# Editing a minibinder against a Pseudomonas phage tail assembly chaperone-like protein

The starting design was a helical minibinder of 69 residues that laid its third helix across the target, a phage tail assembly chaperone-like domain-containing protein from Pseudomonas.

Starting binder: SNYVTDFQNRVKQLFEDGGDRMSDDELREELREIVEELVEKFGEDYTEEEINNQVDQGVFLIRMEASLR

Target, possibly one domain of the full protein: MIVYSFNPESMEFVGIADAFESPLEPGVFLLPANSTEVAPPDFDSATQICTFNGTDWALTDRPLPEPDPVKTPEEIHAEKVSALLNGRVQLLYSSDWMIIRHQDELLAGATPTLTAAKLTAALDYRQALRDLPTADGFPECSMPVLVWPTSP

Modelled complex:
């Protein structure tokens, strides 16, 4: 059974949900808190606010959005720091498989896929990522890039 | 110029040309063309895995720059 949910403080429509049938009483549905069986009217959520009054829905005009505030130099700096540190975590995670595969190959007695030079490049790259917070020019520095060495 | 500098410049150009609005598949195809051009230009001999790694790095750089805008 379809029900319509609202925020308990603002009474604003938040979405559609399913009421579950009672396991003990066929045809009896368990109504979630802060929901109604009364369907809201069609409305444009970009321009209108739809609120439930306990019996029915009402539409009012949504206030125009306030302009985005101008970022301070401190906010710009913090965003750059966060982007580089989050990127560092993601790049370390996405390169873990190279190290794991190399170790698995050594344990199995197999010839490693990465040559010694390529393994060194991967390890140096990962070390540059770990050292990123202390790199010259952080957070204005470039994100490290793994570059494979030329084959002999 | 060298491979790293050219790669970073080409990735930056792709971002400015709307790379941040491409799907992952479209972006990877564009980046693969870039990597293959640079590999040929600098006489590198990348395996398929190494090309894919470079493409992955390009995708990451573009998505990270987009998050700052």

All structures and binding effects described here came from computational prediction, and none was measured.

At one end of helix 3, binder Glu49 and Glu50 formed salt bridges with target Arg101 and Lys118, respectively. In the middle, binder Asn53 touched target Trp148, while binder Gln54 and Gln57 hydrogen-bonded to the backbone of Leu146 in the target's C-terminal loop. Farther along, binder Phe60 and Met64 covered a largely nonpolar patch including target Ala83, Leu84, Gly87, Leu91 and Met143.

## Design 1: N53H

Binder Asn53, which rested against target Trp148, became histidine. The predicted effect on affinity was beneficial, and this design became the current lead.

His53 hydrogen-bonded to target Ser94 and Tyr125 and also contacted Ser95, Met98 and Leu146. The imidazole probably suited this mixed pocket by offering both a flat packing surface and nitrogens for the hydroxyls.

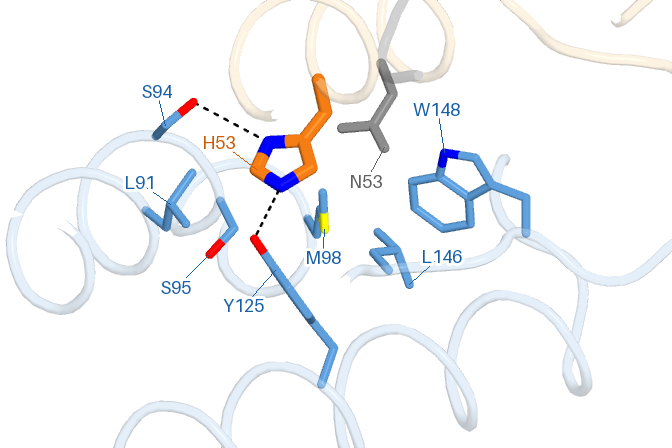
N53H is shown with the old side chain in gray, the new one in orange, and target residues including Ser94, Met98 and Tyr125 in blue. The close-ups each come from a single predicted structure, whose polar contacts are dashed; some don't hold up in repeat predictions, and the text doesn't count them.

## Design 2: H53E and Q57A

Glutamate replaced the new histidine, and alanine replaced binder Gln57, which hydrogen-bonded to target Tyr125 and the Leu146 backbone. If tested, this pair should come out far behind the current lead.

No reliable binding pose emerged. Burying a charge while deleting nearby hydrogen bonds could explain that, though the two costs could not be separated.

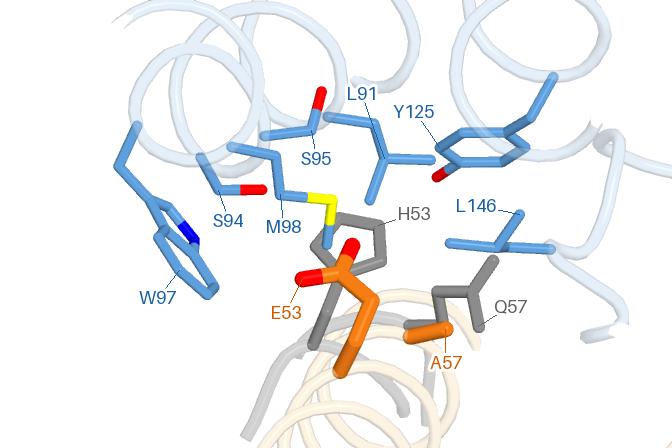
H53E and Q57A are shown with target Ser94, Met98, Tyr125 and Leu146.

## Design 3: Y46L and F60K

Binder Tyr46, in the loop before helix 3, leaned on target Trp148, and binder Phe60 covered target Gly87, Leu91 and Met143. With leucine and lysine introduced in their places, the prediction was much looser binding.

The binder could not be placed with confidence. Lysine may have been too polar for its patch, and the lost tyrosine ring may also have mattered.

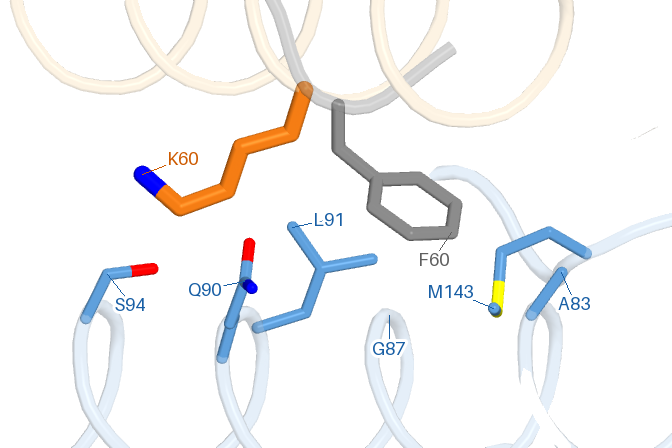
F60K is shown beside target Gly87, Leu91 and Met143.

## Design 4: E50L

Leucine replaced binder Glu50, which paired with target Lys118 and lay against Trp148. Under E50L, modelled binding to the target was far worse.

The complex had no dependable geometry. Leucine offered similar bulk without the charge, which pointed to the salt bridge as the likely loss.

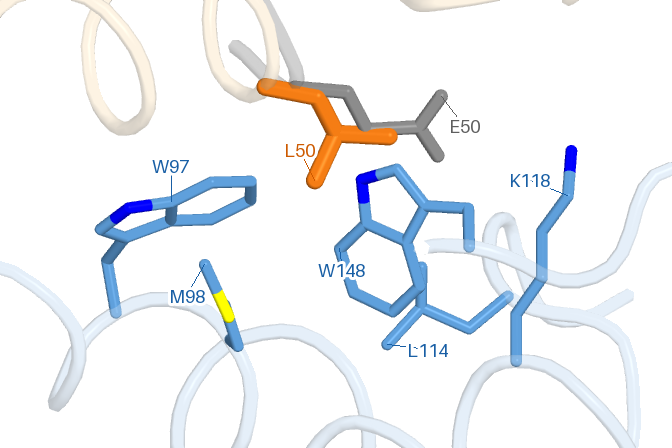
E50L is shown near target Leu114, Lys118 and Trp148.

## Design 5: F60L and M64L

Binder Phe60, over target Gly87, Leu91 and Met143, and binder Met64, now touching only target Leu84, both became leucine. The computed effect on affinity was favorable, and both edits joined N53H in the current lead.

Leu60 kept the old contacts and added target Gln90, while Leu64 reached target Ala83, Leu84 and Met143. Leucines may have fitted this helical surface more neatly, but neither edit could be credited alone.

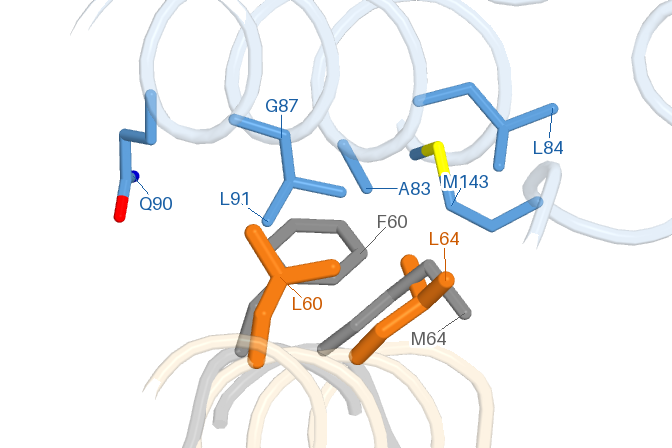
F60L and M64L are shown against target Ala83, Leu84, Gly87, Leu91 and Met143.

## Design 6: D45E

Binder Asp45, a loop residue whose backbone hydrogen-bonded to target Lys118, was lengthened to glutamate. In a test, D45E would be expected to finish about level with the current lead.

Glu45 made the same bond, presumably because a main-chain contact cared little about the extra methylene. The edit was not kept.

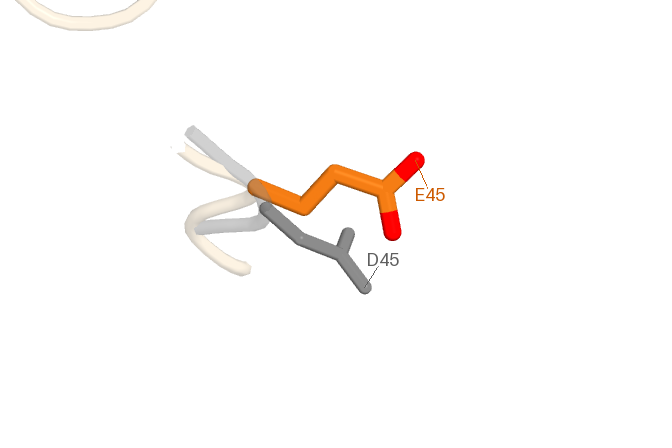
D45E is shown with no target residue close enough to be drawn.

## Design 7: H53L

Leucine replaced binder His53, the hydrogen-bond partner of target Ser94 and Tyr125. Introducing H53L was predicted to loosen binding.

Leu53 still nestled among target Ser95, Met98, Leu146 and Trp148, but both hydrogen bonds were gone, as was one from binder Asp56 to target Ser94. Nonpolar filling apparently supplied only part of what histidine had offered.

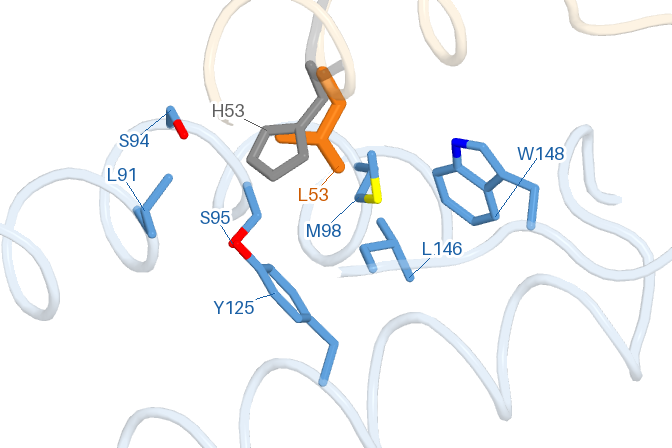
H53L is shown among target Ser94, Ser95, Met98, Tyr125 and Leu146.

## Design 8: Q57F

Phenylalanine replaced binder Gln57, which touched target Val145 and linked Tyr125 to the Leu146 backbone. Under this edit, predicted binding was much worse.

No trustworthy pose was found. The ring could not reproduce the amide's hydrogen bonds and was probably too bulky for the space.

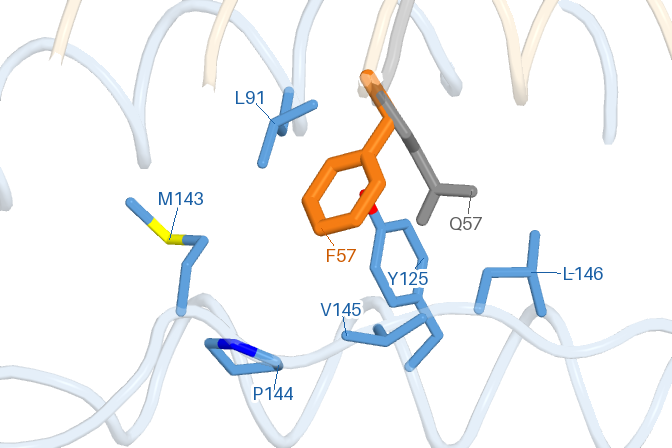
Q57F is shown with target Tyr125, Val145 and Leu146.

## Design 9: D45Q and E50W

Binder Asp45, bonded through its backbone to target Lys118, became glutamine. Binder Glu50, which paired with that lysine and touched target Leu114 and Trp148, became tryptophan. The expected effect on affinity was strongly detrimental.

Trp50 lay against target Leu146 and Trp148 and hydrogen-bonded to the Leu146 backbone, while Gln45 only grazed the target. The new contacts apparently could not make up for losing hold of Lys118.

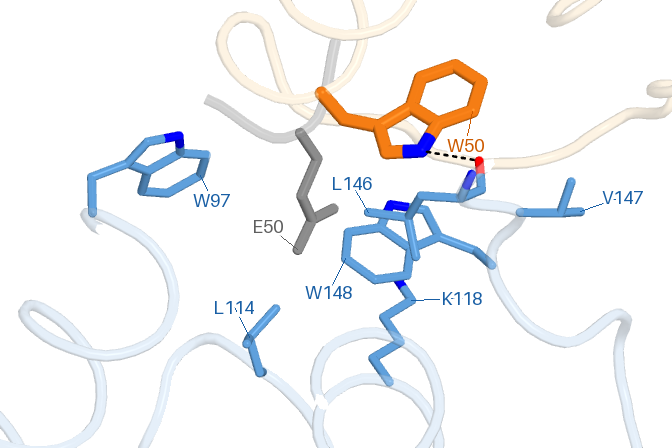
E50W is shown near target Lys118, Leu146 and Trp148.

## Design 10: E50V

Here binder Glu50, the salt-bridge partner of target Lys118, became valine. If tested, E50V should fall far behind the current lead.

The binder's placement was uncertain. As with leucine, the missing charge was the likely cause, perhaps compounded by valine's lower helix propensity.

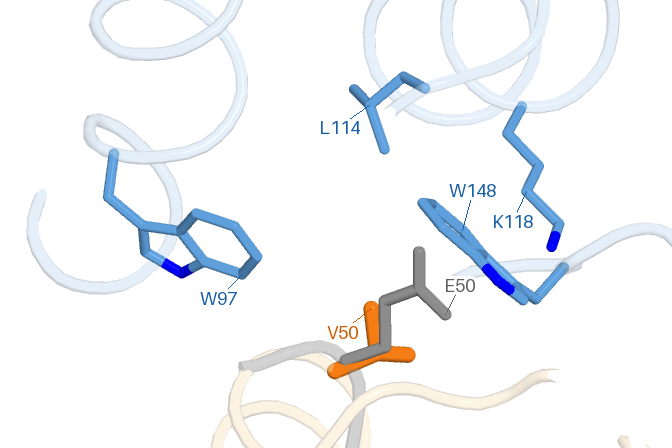
E50V is shown with target Trp97, Leu114, Lys118 and Trp148.

## Design 11: Q57A

Binder Gln57, hydrogen-bonded to target Tyr125 and Leu146, was cut back to alanine, this time alone. With Q57A introduced, the forecast was looser binding.

Ala57 merely brushed target Leu91, and the salt bridge from binder Glu49 to target Arg101 also disappeared. The penalty was milder than with phenylalanine, suggesting that losing the amide hurt and that crowding its site hurt more.

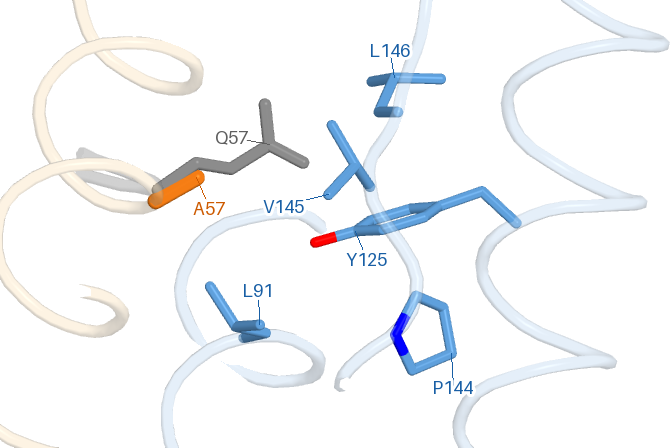
Q57A is shown beside target Leu91, Tyr125 and Leu146.

## Design 12: V4P

Binder Val4, at the start of helix 1, touched target Val147 and was changed to proline. Under V4P, computed binding was better, and the edit was carried into the current lead.

Pro4 touched the same valine and nothing was gained elsewhere, so the contacts did not explain the result. Proline is often comfortable in a helix's first turn and may have steadied this one.

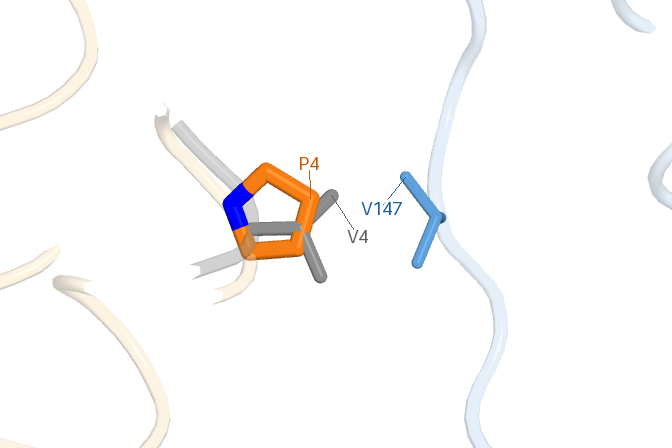
V4P is shown next to target Val147.

## Design 13: D56E and L61F

Binder Asp56, hydrogen-bonded to target Ser94, became glutamate, and binder Leu61, resting on target Val145, became phenylalanine. The predicted effect on affinity was severely detrimental.

Neither new side chain held a consistent contact, and binder Gln57 lost its packing against target Val145. One or both may have been too large for these flanking positions.

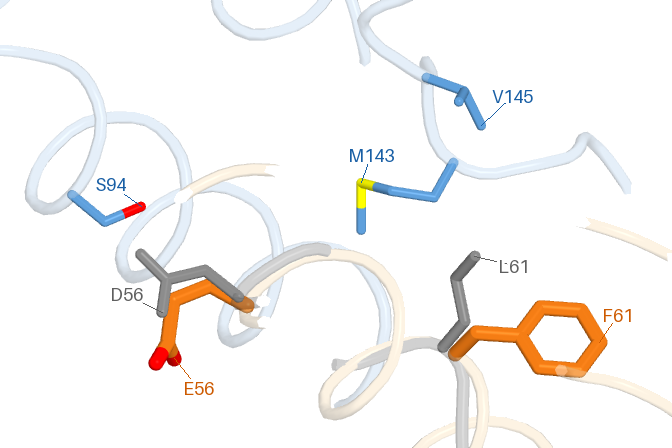
D56E and L61F are shown with target Ser94, Met143 and Val145.

## Design 14: D45R and Q54F

Arginine replaced binder Asp45, beside target Lys118. Phenylalanine replaced binder Gln54, which bonded to the target's Leu146 backbone and touched Trp148. Put to a test, this design should trail the current lead by a wide margin.

No convincing complex formed. Phenylalanine could not supply the hydrogen bond, and arginine may have been repelled by the lysine.

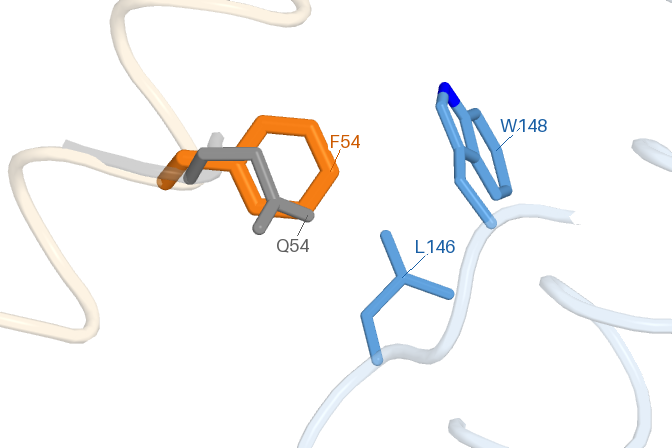
Q54F is shown beside target Leu146 and Trp148.

## Design 15: D45E and Q54G

The same binder residues, Asp45 at target Lys118 and Gln54 at target Leu146 and Trp148, became glutamate and glycine. Introducing both was expected to weaken binding greatly.

Gly54 made no lasting contact, and Glu45 scarcely reached the lysine. Since D45E alone had been neutral in an earlier lead, suspicion fell on glycine, which removed the amide and tends to destabilize helices.

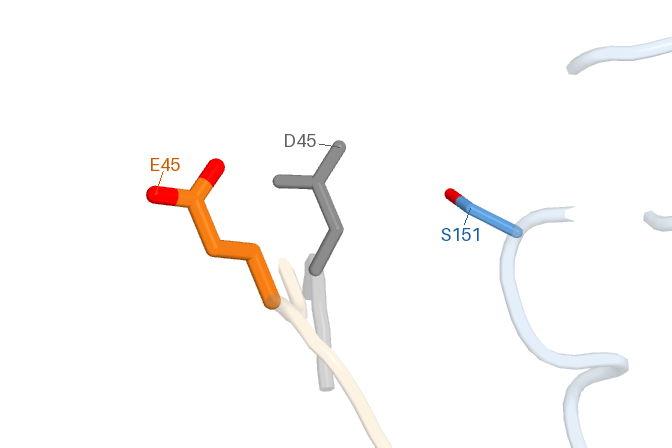
D45E is shown near target Ser151.

## Design 16: E50Y and L60T

Binder Glu50, paired with target Lys118, became tyrosine, and binder Leu60, on target Gly87, Leu91 and Met143, became threonine. Under these edits, modelled binding was far poorer.

Tyr50 retained only target Trp148, Thr60 lost target Met143, and binder Gln54 lost its bond to the target backbone. The missing salt bridge was again a plausible cause, though threonine's polarity may have contributed.

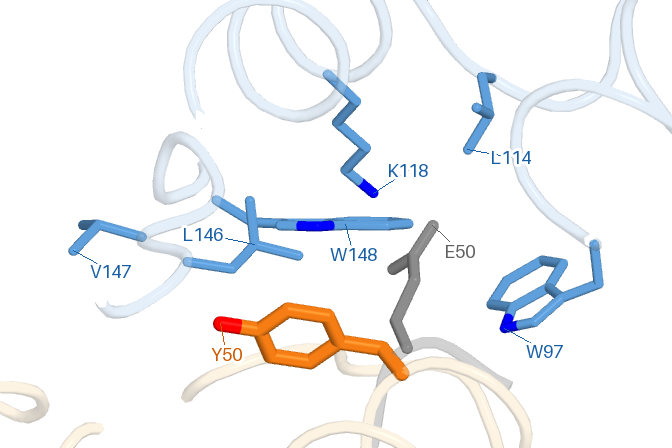
E50Y is shown with target Leu114, Lys118 and Trp148.

## Design 17: Q54M

Methionine replaced binder Gln54, which engaged the target's Leu146 backbone and Trp148. The computed effect on affinity was unfavorable.

Met54 stayed against the tryptophan but made no hydrogen bond, and new contacts elsewhere did not compensate. Because the two side chains are similar in size, this suggested that the amide itself mattered.

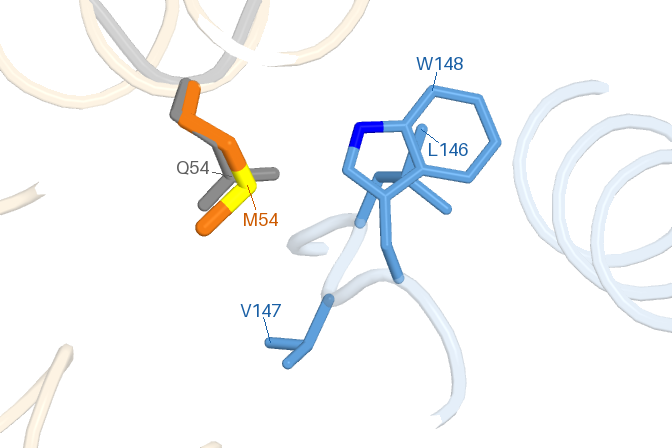
Q54M is shown against target Leu146, Val147 and Trp148.

## Design 18: E50D and L60E

Binder Glu50, at target Lys118, was shortened to aspartate, and binder Leu60, on the patch around target Leu91, became glutamate. If tested, the pair should land far behind the current lead.

The binding pose was unresolved. Aspartate may have been too short for the salt bridge, or glutamate too costly to bury, or both.

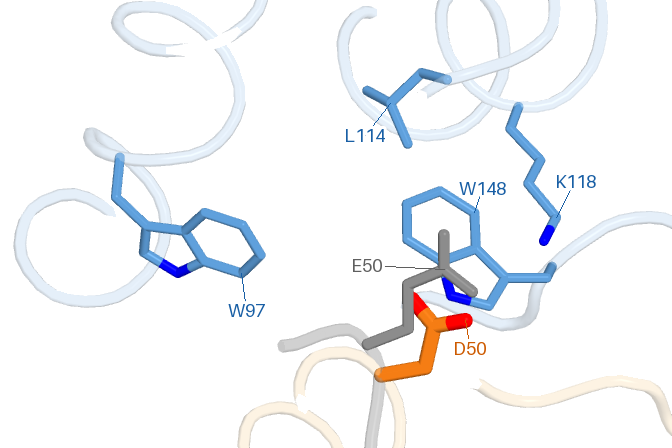
E50D is shown near target Trp97, Lys118 and Trp148.

## Design 19: D56T and L60V

Threonine replaced binder Asp56, hydrogen-bonded to target Ser94, and valine replaced binder Leu60, on target Gly87, Leu91 and Met143. With both introduced, the prediction was tighter binding, and this design became the current lead.

Thr56 only skimmed target Leu91 and Ser94, while Val60 sat on target Gly87, Gln90 and Leu91. These contacts did not readily explain the gain. Removing a charge at the interface's edge may have eased desolvation, but neither edit was tried alone.

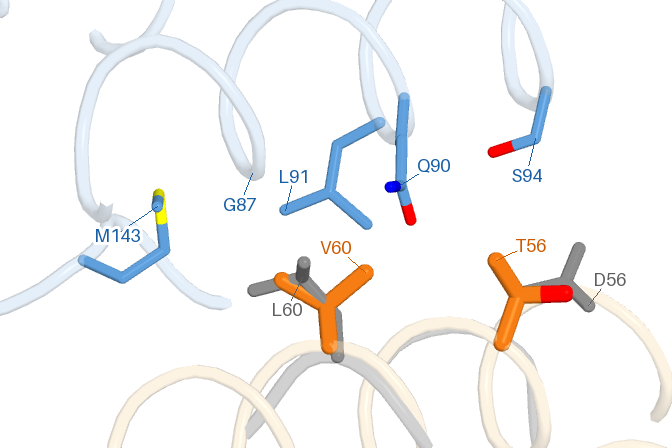
D56T and L60V are shown with target Gly87, Gln90, Leu91 and Ser94.

## The final design: V4P, N53H, D56T, F60V and M64L

Design 19 was the best overall, with a confidently modelled interface and far better predicted binding than the start.

Final binder: SNYPTDFQNRVKQLFEDGGDRMSDDELREELREIVEELVEKFGEDYTEEEINHQVTQGVVLIRLEASLR

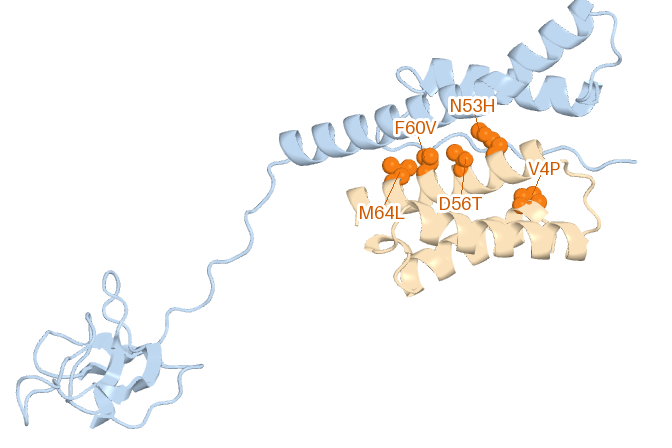
The whole final complex is shown with the target in pale blue, the binder in pale orange, and side chains that differ from the start as orange spheres.

## What this target wants from a binder

The predictions favored a helix with a specific polar center. Binder position 50 did best as glutamate, paired with target Lys118. Position 53 preferred histidine, which filled the pocket by target Met98 and hydrogen-bonded to Tyr125. Positions 54 and 57 preferred glutamines, whose amides held the target's backbone at Leu146.

Beyond that center, the predictions favored aliphatic side chains, binder Val60 and Leu64, on the patch formed by target Ala83, Leu84, Gly87, Leu91 and Met143, along with threonine at binder position 56. All three arrived in paired edits, so their separate worth remained uncertain. Proline was favored at binder position 4, beside target Val147. Binder Glu49 met target Arg101 in the final complex but was never varied.

The clearest things to avoid were uncharged replacements for binder Glu50 and nonpolar replacements for His53, Gln54 or Gln57, even ones of similar size. With less certainty, the paired edits also argued against a charge at binder position 60, glycine at 54, and larger side chains at 56 and 61.